A phenylalanine in a loop near the N terminus marks this site on the tRNA/rRNA methyltransferase SpoU type domain-containing protein from Rhodosorus marinus. The binder is a helical minibinder of 93 residues. All structures here are computed, and every verdict on binding comes from a predicted interface rather than a measurement.

Target sequence: MSAFVAALGFTRSRQTARCYTAPPSEGGRDYGSGTLPRGPKLSSQKDGAIVSSEDSEPLLHVVFYRPQIHWNTGNIGRTCIGIGGAQLHLVGPIAFSLDEKQVRRAGLDYWQSVDLHLWDSWADFEMKGPYREGCKAESYFFTKYGAESLLDVRFPTDGKTKIVLVFGNETDGLTEIEDQLENRNKVALPMHNQDLMRSYNLSTSASIALWEAYRQLAL

Starting binder: SELWQELRRAYKELEELYFEVEDNGLSDPGLRKLLKYFKRYVYLAVKVGYSLKSVKKYIEGFKQLVSEHGNDEIKKAASEFEKEIEELYKANQ

Modelled complex:
Amino acid sequence: MSAFVAALGFTRSRQTARCYTAPPSEGGRDYGSGTLPRGPKLSSQKDGAIVSSEDSEPLLHVVFYRPQIHWNTGNIGRTCIGIGGAQLHLVGPIAFSLDEKQVRRAGLDYWQSVDLHLWDSWADFEMKGPYREGCKAESYFFTKYGAESLLDVRFPTDGKTKIVLVFGNETDGLTEIEDQLENRNKVALPMHNQDLMRSYNLSTSASIALWEAYRQLAL
Amino acid sequence: SELWQELRRAYKELEELYFEVEDNGLSDPGLRKLLKYFKRYVYLAVKVGYSLKSVKKYIEGFKQLVSEHGNDEIKKAASEFEKEIEELYKANQ
């Protein structure tokens, strides 16, 4: 792989937008020798999802950048199902295997029901993710250094604009892409007692943010 | 928002061109065309607010590609482009 490809995040992966009807083979390229779990068309998230009036894709999207701990991924997947069909995006490289055997060992029995999308790189996701030319989406990057508290965030509630909630990995957060975030919505979860706890668990943070976005859409 | 859509379009075109040029052996005409598309992408990245650090990472990647596969003309053009971009950021200070 050339340094150019690595720097830009180019992939030979499918270039079209991925949706929950996509074949399950999309993530088998770089994450071990197995195939990825089946795609979302086998999931219970059919017409019950909160969807955009413009393209019928889900309005709520959760993104984990280079997740390292499979338990966090499984936990947020459960929350995505529970609120009625948020898409879960995992942006690689991923430190754990997603093949069926490893998923079952991690206690992720419901994984086939998760509307799951895998991306080889951040650039792959940002340039080709749940965005189509003309589609409205607003991304929110959760960092402890966020300029805006989640308490103050007003998500779009027009039924058209996708809400994309982005979280970094467990050890480095979003540091690897931080220089691309200067003009983006950076959000912090308020946290008291920081002398006792440095941060929320990744899946806890994502669930809080996802529920808050859902709450605002439901009003 | 229109600039972001232009950036995404430029990225996709650059990516497609890269693999076409790679599949054809990274020829000198291919690398010249690739530089043209890469410059367009970088200018758009500057306009939407990418940091100099991020943009320099992209340019270093391109410079390494042409150091391995390019002729002297392309190598010089890549170095001149880097200096042009650095000057652009200084002018915005």

That phenylalanine, target Phe10, is surrounded by Tyr11, Leu14, Glu15, Tyr18 and Phe19 of binder helix 1. The same helix covers target Met127 and forms salt bridges with target Arg12, Lys128 and Glu133, while binder helices 2 and 3 rest against target Phe4 and Leu8. Each trial modifies the current lead, initially the starting binder, and is compared with it.

The p.Phe38Trp/p.Gly61Trp variant is predicted to bind far less tightly than the current lead. Binder Phe38, in helix 2, lies against target Phe4, and binder Gly61, in helix 3, grazes target Ala3, Phe4 and Ala7. The variant cannot be placed reliably. Two indole rings may overcrowd the space around the target's N-terminal helix.

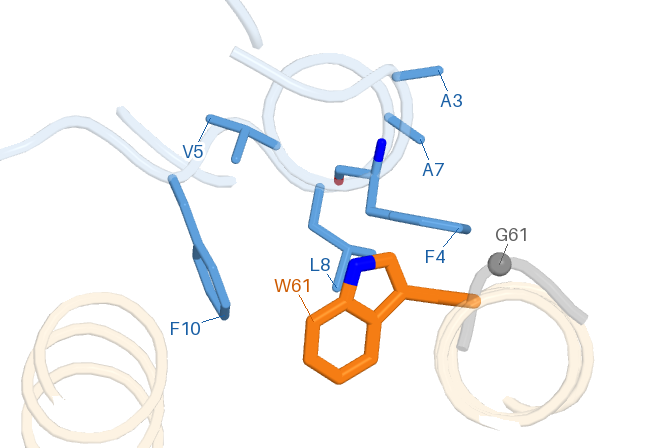
The p.Gly61Trp site, with the old residue gray, the new one orange and target residues including Ala3, Phe4 and Ala7 blue. Throughout, dashed lines are the polar contacts of just the one model drawn; the discussion ignores those that don't recur across predictions.

For binding, p.Gln5Asn/p.Ser51Val is expected to make the binder superior to the current lead. Binder position 5, in helix 1, only skims the target loop around Glu133 with either amide. In a binder loop, Ser51 hydrogen-bonds to the backbone of target Asp179, whereas Val51 leans on target Asp179 and Glu182. Broader packing may outweigh the lost bond, though neither substitution is tested alone. Both are carried forward.

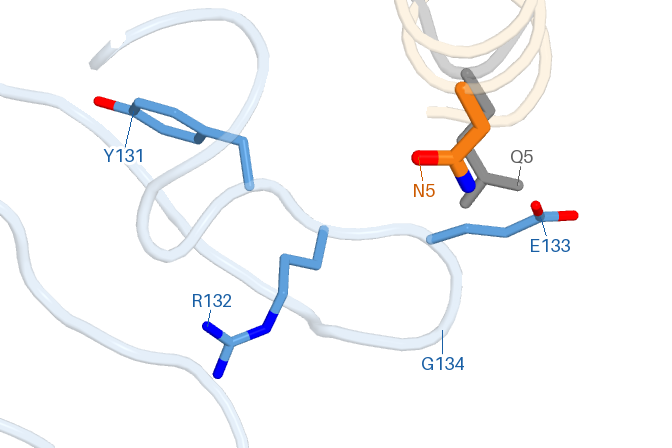
The p.Gln5Asn substitution beside target Tyr131, Arg132, Glu133 and Gly134.

What p.Glu15Asp/p.Gly61Asp does to modelled binding is weaken it greatly. Binder Glu15 touches target Phe10, hydrogen-bonds to the backbone of target Thr11 and pairs with target Lys128. No dependable arrangement emerges for the variant. Aspartate may be too short for those contacts, and binder Asp61 would bring charge to a nonpolar patch.

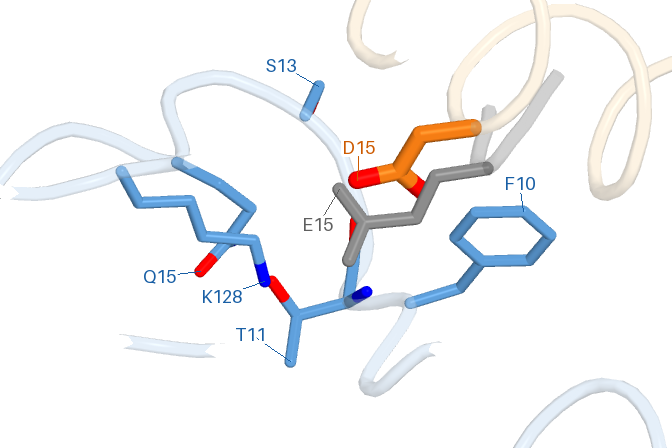
The p.Glu15Asp substitution near target Phe10, Thr11 and Lys128.

Next is p.Glu15Phe/p.Phe38Gly, and the predicted call is sharply reduced binding. The new contacts are uncertain, but phenylalanine at binder position 15 can supply neither the salt bridge nor the side-chain hydrogen bond of glutamate. Glycine at binder position 38 removes a ring that covers target Phe4 and may also loosen helix 2.

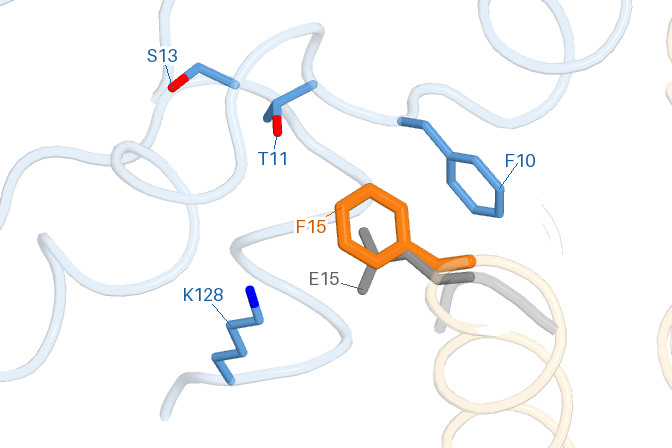
The p.Glu15Phe substitution with target Phe10, Thr11, Ser13 and Lys128.

If the binder undergoes p.Arg8Tyr/p.Glu15Asp, its complex is expected to form less readily. Binder Arg8, in helix 1, holds target Glu126 by a salt bridge and a hydrogen bond to its backbone, and lies along target Met127 and Tyr131. The variant's placement is unresolved. Tyrosine might keep some packing but lacks the charge, and binder Asp15 may again fall short.

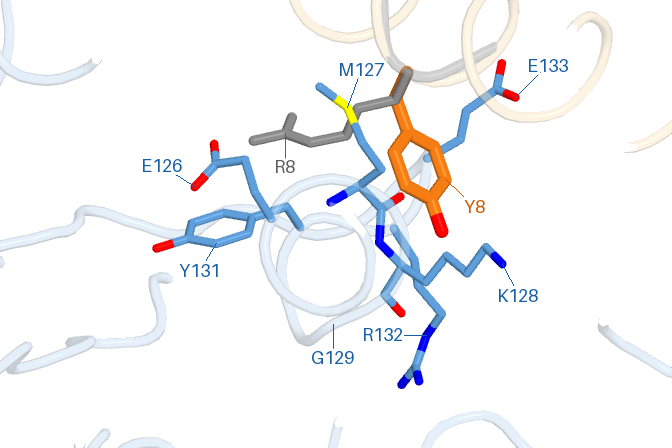
The p.Arg8Tyr site, overlaid on the earlier design's pose, near target Glu126, Met127 and Tyr131.

With p.Arg8Ala/p.Tyr41Arg applied, predicted binding is much reduced. Alanine cannot reach the partners of binder Arg8, and arginine puts a charge where binder Tyr41, in helix 2, meets target Leu8. Either could be costly, but there is no trustworthy model of the new contacts.

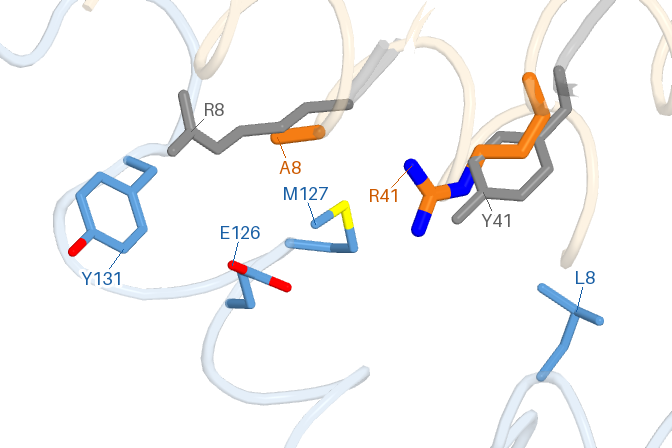
The p.Arg8Ala/p.Tyr41Arg substitutions with target Leu8, Glu126, Met127 and Tyr131.

The complex with the p.Tyr11Leu/p.Glu15Tyr variant is computed to be far looser than that of the current lead. Binder Tyr11 hydrogen-bonds to the backbone of target Leu8 and Gly9 while nestling among target Leu8, Phe10, Ala123 and Met127. The variant finds no clear position. Leucine lacks the ring and hydroxyl for this double role, and binder Tyr15 gives up the charge facing target Lys128.

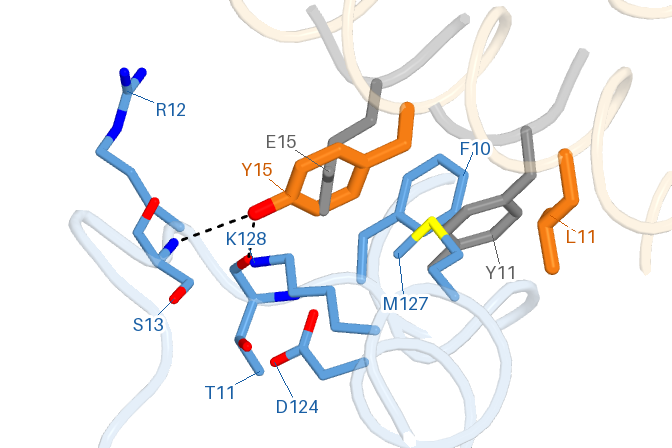
The p.Tyr11Leu/p.Glu15Tyr substitutions near target Phe10, Met127 and Lys128.

In terms of predicted binding, p.Ser54Leu/p.Leu65Ile makes the binder far superior to the current lead. In binder helix 3, the hydrogen bond from Ser54 to target Asp179 gives way to Leu54 packing against target Gln180, while Ile65 keeps leucine's contact with target Phe4. Elsewhere, binder Trp4 gains contact with target Leu181, binder Tyr11 reaches target Lys128, and binder Gly49 forms a main-chain hydrogen bond with target Glu182. Binder Val51 leaves target Asp179 and Glu182. A better fit along this target loop may explain the gain, which belongs to the pair. This variant becomes the current lead.

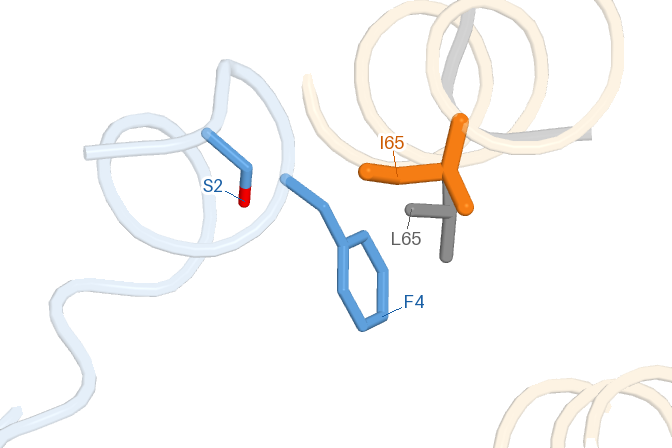
The p.Leu65Ile substitution beside target Ser2 and Phe4.

The computed effect of p.Leu54Val/p.Gly61Phe is to weaken binding. Binder Val54 still meets target Gln180, and binder Phe61 presses against target Ala3, Phe4 and Ala7, where glycine makes little contact. The contacts alone do not explain the decline, although the ring may be too bulky here.

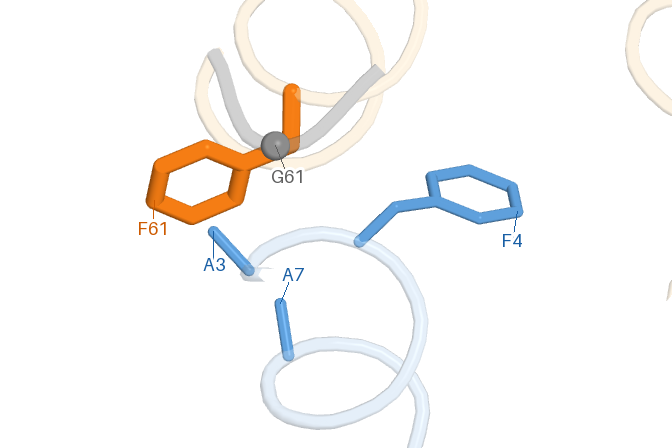
The p.Gly61Phe substitution with target Ala3, Phe4 and Ala7.

For p.Phe19Gln/p.Ile65Glu, the predicted call is a large drop in binding. Binder Phe19 spans target Phe10, Thr11 and Arg12, whereas Gln19 makes no lasting contact. Binder Glu65 stays against target Phe4 and adds a hydrogen bond to target Ser2. That bond probably cannot repay the loss of hydrophobic cover on the two target rings.

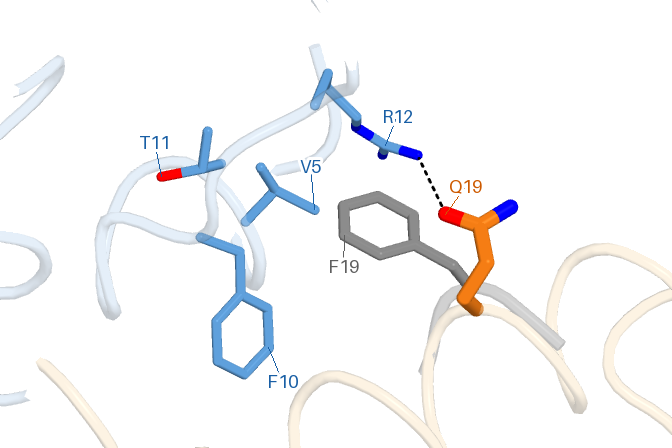
The p.Phe19Gln substitution near target Val5, Phe10, Thr11 and Arg12.

After p.Tyr50Ile/p.Ile65Met, the complex is expected to form much less readily. Binder loop residue Tyr50 hydrogen-bonds to target Glu126 and rests on target Met127 and Leu181, while Ile50 merely brushes target Gln180. Binder Met65 retains contact with target Phe4, so losing the tyrosine looks the likelier cause, though the trial does not isolate it.

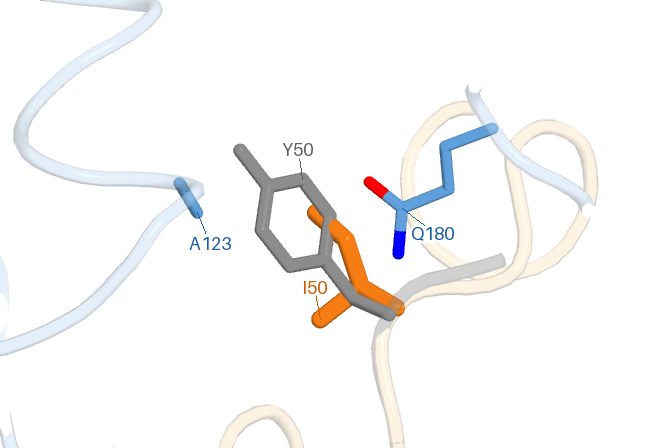
The p.Tyr50Ile site, with the old binder overlaid on the new pose, near target Ala123 and Gln180.

With p.Arg8Glu/p.Phe62Met applied, modelled binding is greatly reduced. Glutamate reverses the charge of binder Arg8 beside acidic target Glu126, and methionine replaces the helix 3 ring of binder Phe62 against target Phe4. Repulsion and poorer packing are plausible, but the variant's geometry is uncertain.

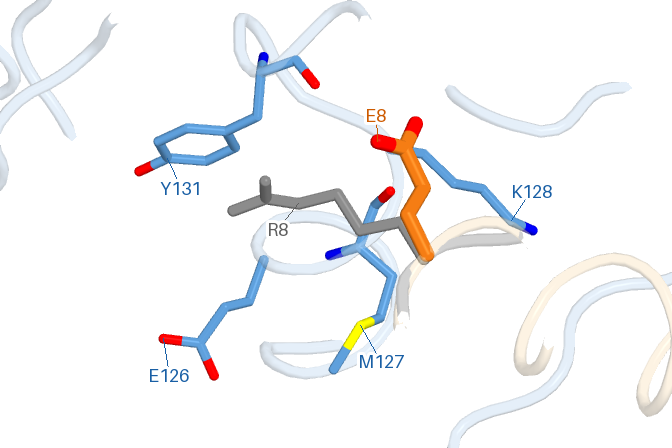
The p.Arg8Glu site, overlaid on the earlier design's pose, with target Glu126, Met127, Lys128 and Tyr131.

The p.Trp4Leu/p.Leu54Asn variant is predicted to hold the target far less tightly than the current lead. Binder Trp4, in helix 1, and Leu54 sit against target Leu181 and Gln180 respectively, and neither replacement keeps a stable contact. The binder shifts, and its Leu7 loses target Met127, suggesting that one or both original residues brace this edge.

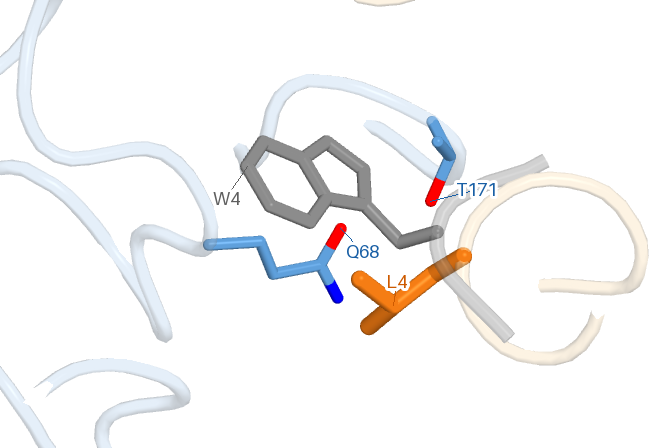
The p.Trp4Leu site, with the old binder overlaid on the new pose, near target Gln68 and Thr171.

For binding, p.Tyr41Lys/p.Tyr50Phe is expected to leave the binder far inferior to the current lead. Binder Tyr41 now covers target Leu8 and Met127, a nonpolar surface probably ill suited to lysine. Binder Phe50 keeps a ring but lacks the hydroxyl for bonding to target Glu126. No convincing complex is available to show the new contacts.

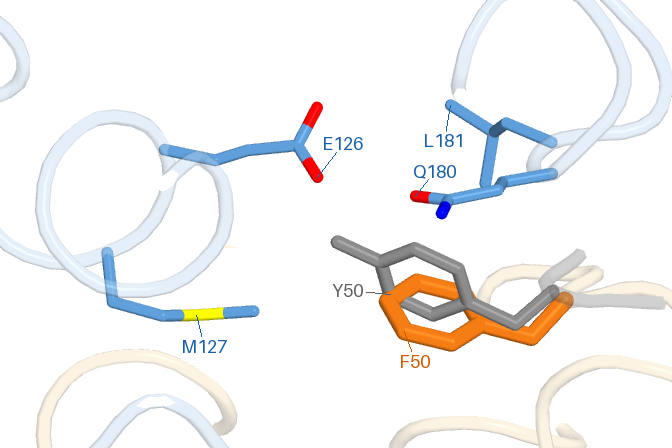
The p.Tyr50Phe site, overlaid on the earlier design's pose, near target Glu126, Met127 and Leu181.

What p.Val51Ile/p.Tyr58Glu does to predicted binding is weaken it severely. Binder Val51 touches target Gln180 and pairs with its backbone, as isoleucine could in principle. Glutamate seems the harsher change, since binder Tyr58, in helix 3, covers nonpolar target Ala7 and Leu8. Where the variant sits remains unclear.

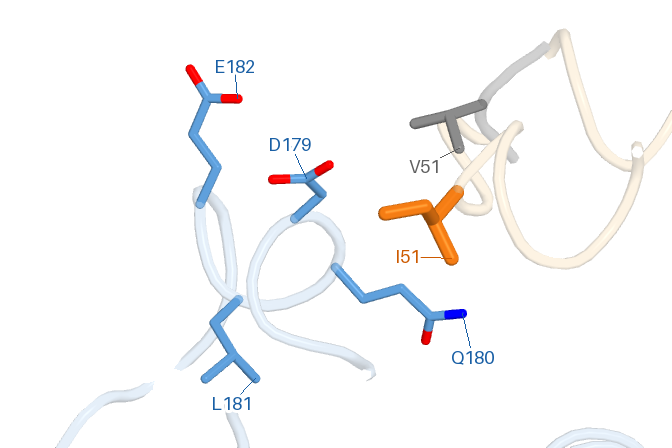
The p.Val51Ile substitution beside target Asp179, Gln180, Leu181 and Glu182.

The trial of p.Glu15Tyr/p.Val51Leu returns a prediction of much weaker binding. Binder Glu15 lies near the like charge of target Asp124, but any relief from removing it comes at the price of the bridge to target Lys128. Binder Leu51 may also fit differently against target Gln180. The model is too uncertain to show either effect.

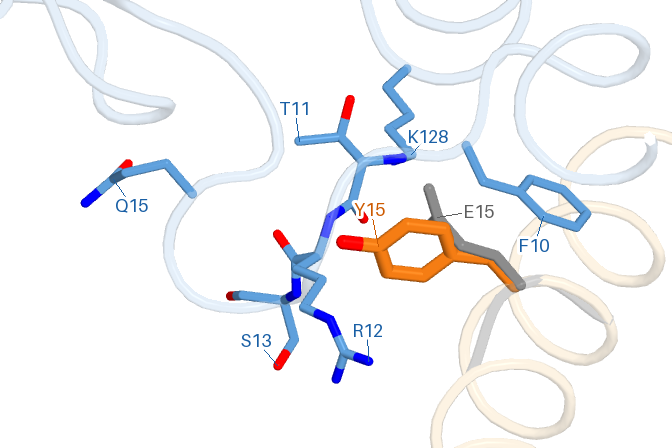
The p.Glu15Tyr site, overlaid on the earlier design's pose, near target Phe10, Thr11 and Lys128.

If the binder takes p.Phe19Leu/p.Leu54Ile, the complex is predicted to form far less readily. Both positions stay hydrophobic, yet no reliable binding mode appears. Shape may matter: leucine lacks the flat face that binder Phe19 lays across target Phe10 to Arg12, and isoleucine moves the branch point beside target Gln180.

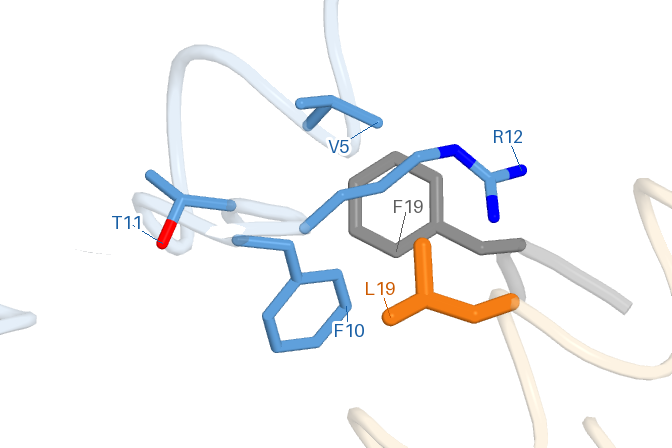
The p.Phe19Leu substitution with target Val5, Phe10, Thr11 and Arg12.

The best design overall carries p.Gln5Asn/p.Ser51Val/p.Ser54Leu/p.Leu65Ile. Its interface is confidently modelled, and it is predicted to bind far better than the starting binder.

Final binder: SELWNELRRAYKELEELYFEVEDNGLSDPGLRKLLKYFKRYVYLAVKVGYVLKLVKKYIEGFKQIVSEHGNDEIKKAASEFEKEIEELYKANQ

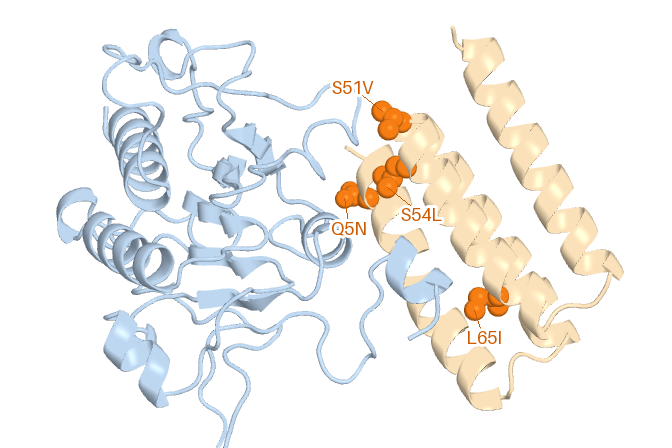
The whole final complex, with the target pale blue, the binder pale orange and the side chains that differ from the start as orange spheres.

The predictions favor a binder that covers the target's hydrophobic residues with aromatic rings: binder Tyr11, Tyr18 and Phe19 around target Phe10, binder Phe38 and Phe62 with aliphatic Ile65 on target Phe4, and binder Tyr41 and Tyr58 on target Leu8. Polar contacts frame this core, with binder Arg8 and Tyr50 at target Glu126 and the long acidic side chain of binder Glu15 at target Thr11 and Lys128. Salt bridges from binder Arg9 to target Glu133, and from binder Glu22 and Asp23 to target Arg12, are present but untested. Along target Gln180 to Glu182, the favored design offers nonpolar Trp4, Val51 and Leu54, together with backbone hydrogen bonds from its loop.

Because substitutions come in pairs, preferences at single positions are inferences. On that footing, the predictions favor keeping glycine at binder position 61, and they argue against trimming the interface rings, replacing binder Arg8 or Glu15, or setting charges against target Phe4, Ala7 and Leu8.